# Side-chain changes in a nanobody against a Leptospira STAS/SEC14 protein

The starting design is a 120-residue nanobody that sits against helices and adjoining loops of its target, a STAS/SEC14 domain-containing protein from Leptospira.

Target: MSWFKIEGQKVFYANYRGLDGEQMIERLDEIIQIYRLEPEKFYSLIDFTNSFLSEEYISEMMNGEITALRKQKIIKTAVIGLNFAKVAILEVYKVLNGDEKFKLFDTKEEALEWLTSEIKKRTS

Starting design: QVQLVESGGALVQPGGSLRLSCAASGFPSNSGIMSWYRQAPGKEREWVAMIISRDDKTSYEDSVKGRFTISRDDARNTVYLQMNSLKPEDTAVYYCARITFVDRRNYVYWGQGTQVTVSS

Here is the predicted structure of the unmutated complex.
């Protein structure tokens, strides 16, 4: 997990790559703490590559504190590392959280291009 | 081998009620995320409601909140959608879906759909 910048704007890389059951929950708890402490709004990139979205993770994602923090602090989110089942889950998440704030991509390159475009729209 | 079969779709008048059923068979367990989707003519399939078997928490698309209720009967391995105060805008084919967590993998299964028509 790390911070980086696009056009001077903070972007959080929420890295779930290769994580399984309990690791996904532990990572979510770490991300919640990072978001609680961040004083300014920011952009995010979520990477679910080779991860296992457990029923517990999905329940916390849909109904837990992370959704409130995301609404409060995140301007736009790009998501990568998807398969068919993950897309089905995340399309529901988009409906609950607003379609324009949350977008799914096939590749990291496409996700970063979209984030760059969104940042430029807002800061220029 | 796994199968989801919807039933209960009908023609009703505005303000009416229907109860859809989604019977599951061939699944190794009744756990998972169970959802209803709908597709109106000329529109993309849209999510309507979901229930998470672990804690029975439910979520609804805004246009159906307060009118539709998703529930499940674990003993019958069946998921329901109670639809009240039906509007012409609710006319669609309704599909159930299940996301499973078998062998630490996520799979999604779809039913064949049941037609709901709300017309005066």
């Amino acid at each position: 997990m790390s911070w980086f910048k696009i056009e001077g704007q903070k972007v959080f890389y929420a890295n779930y790559r290769g994580l399984d059951g309990e690791q996904m929950i532990e990572r979510l708890d770490e991300i919640i703490q990072i978001y609680r402490l961040e004083p300014e709004k920011f952009y995010s990139l979520i990477d679910f590559t080779n991860s296992f979205l457990s029923e517990e993770y999905i329940s916390e994602m849909m109904n837990g504190e992370i959704t409130a923090l995301r609404k409060q602090k995140i301007i736009k989110t790009a998501v990568i590392g998807l398969n068919f089942a993950k897309v089905a889950i995340l399309e529901v998440y988009k409906v609950l959280n607003g379609d324009e704030k949350f977008k799914l991509f096939d590749t990291k390159e496409e996700a970063l291009e979209w984030l760059t475009s969104e940042i430029k729209k807002r800061t220029s | 081998q796994v199968q989801l079969v919807e039933s209960g779709g009908a023609l009703v008048q505005p303000g009416g009620s229907l109860r859809l059923s989604c019977a599951a068979s061939g699944f190794p367990s009744n756990s998972g995320i169970m959802s209803w989707y709908r597709q109106a003519p000329g529109k993309e399939r849209e999510w309507v409601a979901m229930i998470i078997s672990r804690d029975d928490k439910t979520s609804y698309e805004d246009s159906v909140k307060g009118r539709f209720t998703i529930s499940r009967d674990d003993a019958r391995n069946t998921v329901y959608l109670q639809m009240n105060s039906l509007k012409p805008e609710d006319t669609a084919v309704y599909y159930c879906a299940r996301i499973t967590f078998v062998d630490r993998r996520n799979y999604v299964y779809w039913g064949q759909g049941t037609q709901v028509t709300v017309s005066s």

Residues are numbered sequentially along each chain, not by an antibody scheme. The binder's CDR2 loop meets the target helix running from Glu55 to Asn63. In CDR3, Phe101 lies across target Phe52 through Glu55 and Ile58, while Ile99 touches target Ile89. The binder's framework Trp47 covers a hydrophobic patch of target Val92, Val95 and Leu96.

All structures and binding effects here are computed, and none has been tested by experiment. Each round is compared with the parent, the best design up to that point.

## Round 1: I52M

Does I52M weaken or strengthen the binder's predicted grip?

Result: It strengthens it greatly, and the change is carried forward. In CDR2, Ile52 rests against target Glu55 and Ser59. Methionine keeps both contacts and also reaches target Ile58, so its longer, flexible chain probably fits this helix better. The gain comes even though binder Met50 loses contact with target Met62, and binder Asp55 loses its hydrogen bond to target Ser59.

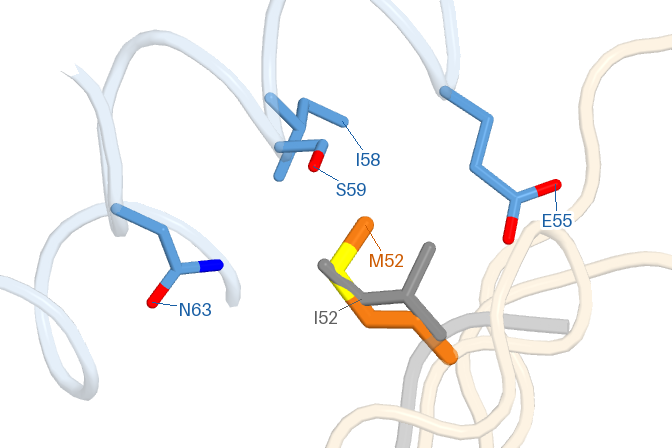
I52M, with the old side chain gray, the new one orange, and target Glu55, Ile58, Ser59 and Asn63 blue. Each close-up shows one of several predicted models, with close polar atoms joined by dashes; the text counts only contacts that most of the models share.

## Round 2: I33T

Compared with the parent, does I33T improve modeled binding?

Result: No, it declines sharply. Ile33 in CDR1 packs against target Ile58, whereas the smaller, polar threonine only grazes target Glu55. Binder Lys57 also parts from target Asn63. The likely cost is the lost hydrophobic pairing of two isoleucines.

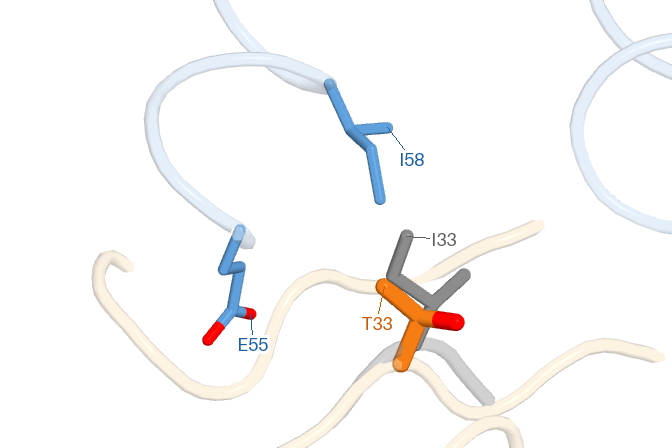
I33T beside target Glu55 and Ile58.

## Round 3: R54F and R105G

Do R54F and R105G bring a predicted gain in affinity?

Result: No, they bring a large loss. In the parent, CDR2's Arg54 lies against target Glu55 and Glu56, an acidic pair suited to its positive charge, and its backbone hydrogen-bonds to that Glu55. Arg105 in CDR3 only brushes target Phe52. The variant cannot be placed reliably on the target, and neither change can be blamed alone.

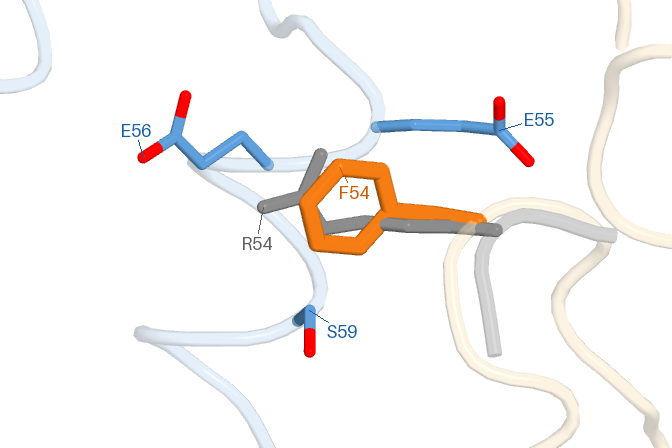
R54F near target Glu55, Glu56 and Ser59.

## Round 4: N106F

Is the N106F variant expected to retain less affinity than the parent?

Result: Yes, far less. Asn106 in CDR3 touches target Phe52 and Leu53 and hydrogen-bonds to the latter's backbone. Phenylalanine is bulkier and its side chain cannot form that bond. This may explain the loss, though the variant's own contacts are uncertain.

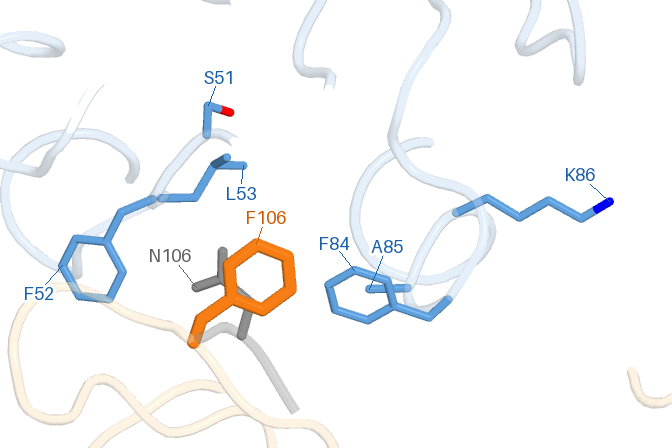
N106F among target Phe52, Leu53, Phe84 and Ala85.

## Round 5: P28S and N106A

Which way does computed binding move with P28S and N106A?

Result: Steeply downward. Pro28 in CDR1 has no lasting contact with the target, though it could help shape its loop. Alanine at binder position 106 removes the amide that bonds to target Leu53. That loss is a plausible cause, but the changes come together and yield no dependable model of the complex.

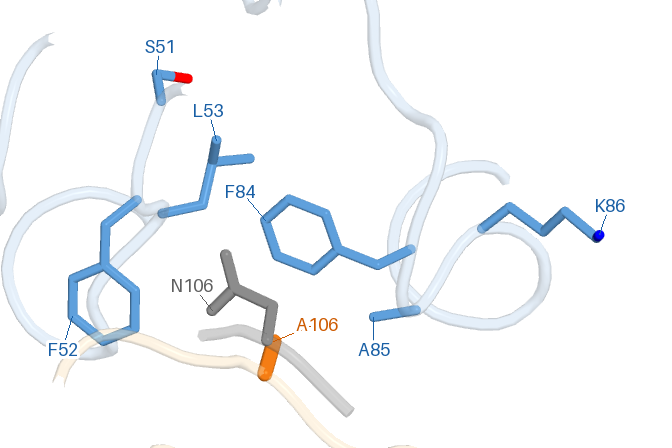
N106A near target Phe52, Leu53, Phe84 and Ala85.

## Round 6: M52Q and R54Y

Is the binder improved by M52Q and R54Y?

Result: It appears not; predicted binding is much worse. Glutamine puts a polar tip where binder Met52 meets target Ile58, and tyrosine removes a positive charge beside target Glu55 and Glu56. Either CDR2 change could hurt, and how the variant sits is unresolved.

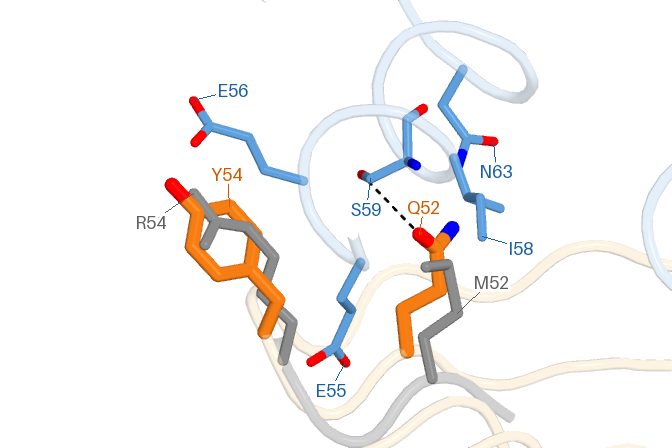
M52Q and R54Y along target Glu55, Glu56, Ile58 and Ser59.

## Round 7: M52H

Does M52H loosen or tighten the modeled grip?

Result: It loosens it severely. Binder Met52 fits against target Glu55, Ile58 and Ser59, and histidine's rigid, polar ring may be unable to follow the same path. No trustworthy bound arrangement emerges to confirm this.

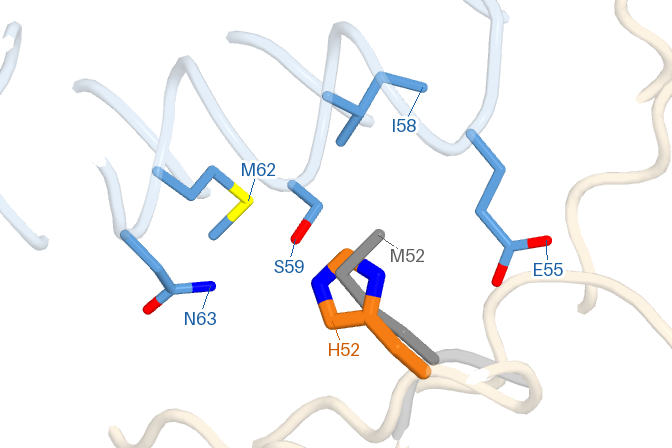
M52H beside target Glu55, Ile58, Ser59 and Met62.

## Round 8: R104I

Is the R104I version predicted to bind better than the parent?

Result: No, far worse. Arg104 in CDR3 forms a salt bridge with target Asp20 and leans on target Phe52. Isoleucine has no charge, and its branching near the backbone may suit this loop poorly. With the variant's placement uncertain, the cause stays open.

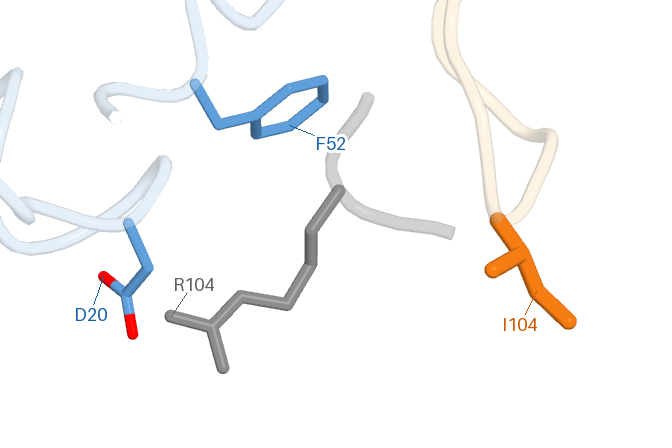
R104I, laid onto the parent's pose, with target Asp20 and Phe52.

## Round 9: N106V

Is N106V computed to be a gain-of-affinity change?

Result: No, predicted affinity falls a long way. Valine is close to asparagine in size, but its side chain cannot hydrogen-bond to the backbone of target Leu53. Although the new contacts cannot be assigned, this suggests that size alone is not enough at binder position 106.

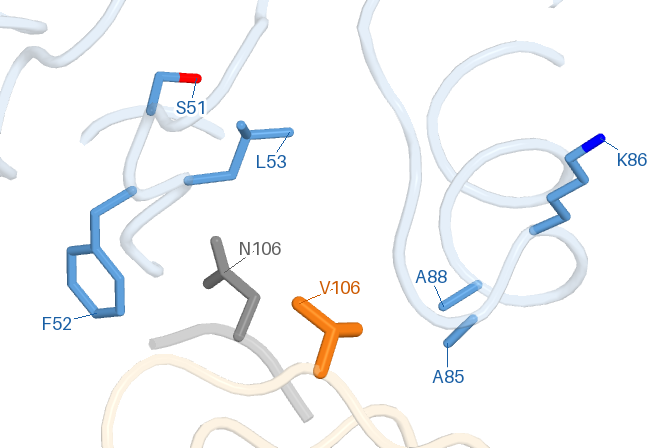
N106V among target Phe52, Leu53, Ala85 and Lys86.

## Round 10: V108I

Does the V108I variant retain less predicted affinity than the parent?

Result: No, it holds more and becomes the new parent. Both valine and isoleucine at this CDR3 position rest on target Phe84 and Ala85. Since the partners are unchanged, the extra carbon probably gives a snugger fit against the same hydrophobic surface.

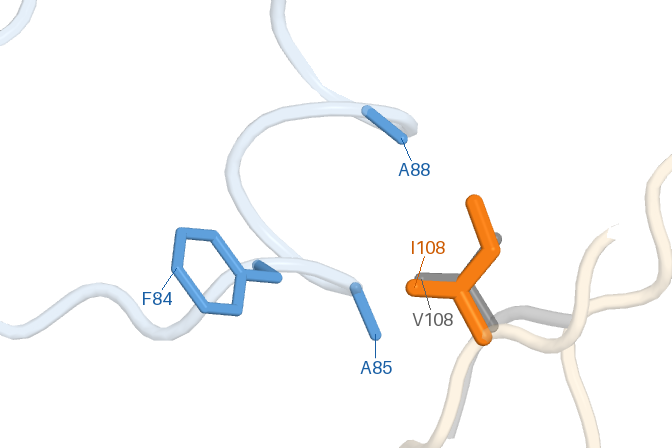
V108I beside target Phe84, Ala85 and Ala88.

## Round 11: R54Y and D55T

In which direction do R54Y and D55T shift modeled binding?

Result: Downward, so the parent stays. Binder Tyr54 keeps arginine's backbone hydrogen bond to target Glu55 and its packing with target Glu55 and Glu56. Binder Thr55, like the aspartate it replaces, only skims target Ser59. These contacts do not explain the decline, though lost positive charge near the glutamates may contribute.

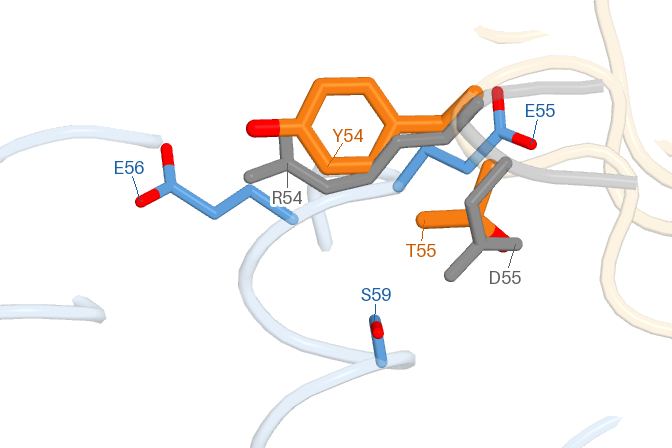
R54Y and D55T near target Glu55, Glu56 and Ser59.

## Round 12: N106M and I108L

Do N106M and I108L make a better binder?

Result: Apparently not; computed binding worsens greatly. In this parent, binder Asn106 bonds to target Leu53 and also, through its own backbone, to target Asn83. Methionine lacks the side-chain amide, while leucine reshapes the binder residue facing target Phe84 and Ala85. No reliable complex is predicted, and the two effects cannot be separated.

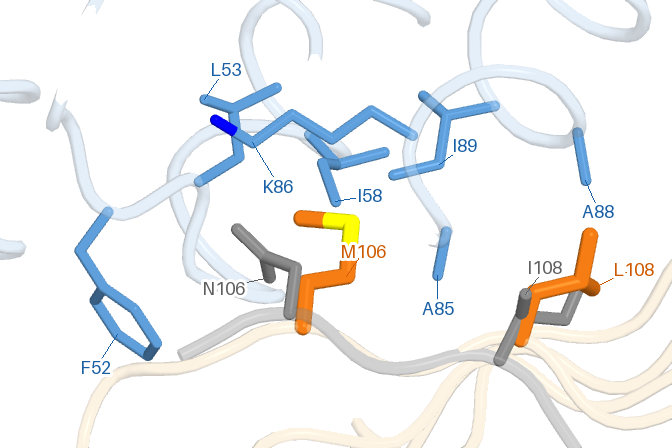
N106M and I108L among target Phe52, Leu53, Ala85 and Ile89.

## Round 13: S59F and R104G

Do S59F and R104G weaken or strengthen the expected grip?

Result: They strengthen it, and both are carried forward. Binder Ser59 in CDR2 touches only target Leu96, whereas phenylalanine spans target Met62, Asn63 and Leu96, plausibly burying more hydrophobic surface. Binder Arg104 no longer forms its salt bridge in this parent and merely grazes target Phe52, as does glycine. Glycine may also suit the loop better than isoleucine does in round 8. Either change could supply the gain.

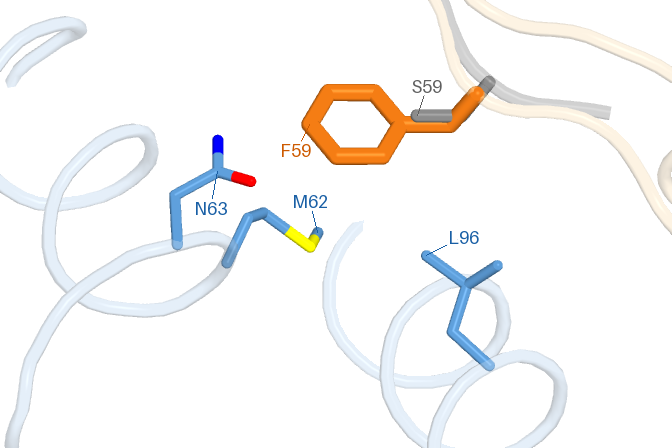
S59F beside target Met62, Asn63 and Leu96.

## Round 14: N106Y

Does N106Y improve predicted binding over the parent?

Result: No, it drops heavily. Tyrosine can form hydrogen bonds, but its hydroxyl sits at the far end of a large ring, probably too far out to replace binder Asn106's bond to target Leu53. Where this variant would sit is unclear.

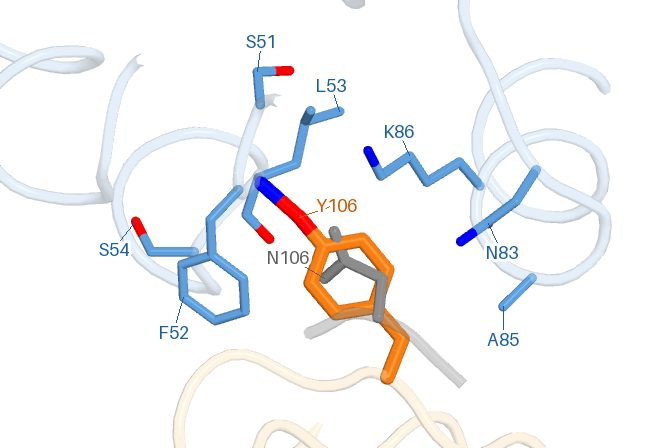
N106Y near target Phe52, Leu53, Ser54 and Asn83.

## Round 15: S53A and F59S

Do S53A and F59S raise computed affinity?

Result: No, it is about the same, and the parent is kept. In CDR2, Ala53 loses serine's hydrogen bonds to target Glu55, and the restored binder Ser59 reaches only target Leu96. Binder Arg54 also loses its backbone bond to target Glu55, and binder Met52 its contact with target Ser59. A new hydrogen bond from binder Ser31 to target Glu55 may compensate in part. The tie cautions against crediting phenylalanine alone for round 13.

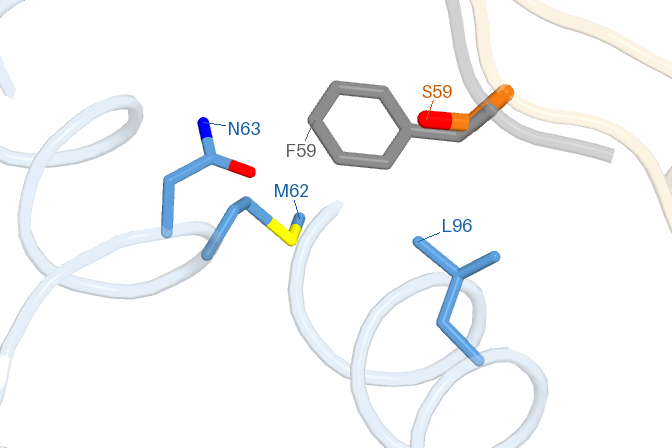
F59S beside target Met62, Asn63 and Leu96.

## The final design and what the target favors

The best design comes from round 13 and carries I52M, S59F, R104G and V108I. It is predicted to bind far better than the start, with a confidently modeled interface.

Final design: QVQLVESGGALVQPGGSLRLSCAASGFPSNSGIMSWYRQAPGKEREWVAMIMSRDDKTFYEDSVKGRFTISRDDARNTVYLQMNSLKPEDTAVYYCARITFVDGRNYIYWGQGTQVTVSS

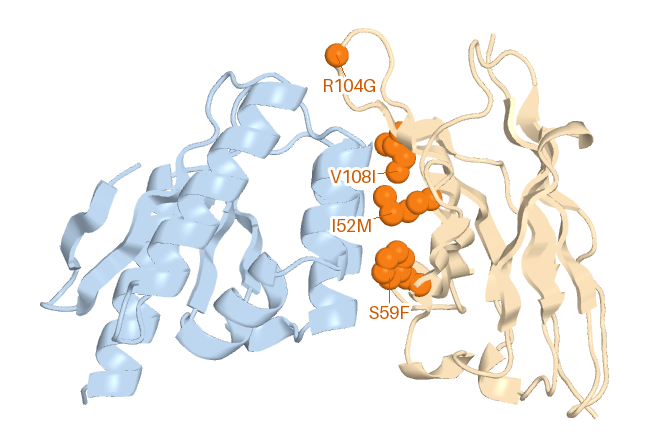
The final complex, with the target pale blue, the binder pale orange, and side chains that differ from the start as orange spheres.

The predictions favor well-fitted hydrophobic side chains against the target's helices. These are binder Ile33 and a flexible Met52 on target Ile58, and binder Ile108 on target Phe84 and Ala85. Binder Phe59 and Gly104 are favored as a pair, with their separate shares unknown. Binder Trp47, Met50, Ile99 and Phe101 also line the interface, but no round varies them.

Among polar residues, the predictions most clearly favor binder Asn106, whose small amide bonds to the backbone of target Leu53. Every variant replacing it fares far worse. They also lean toward keeping binder Arg54 beside target Glu55 and Glu56, although it is never changed alone. They disfavor threonine at binder position 33, polar replacements at 52 and isoleucine at 104.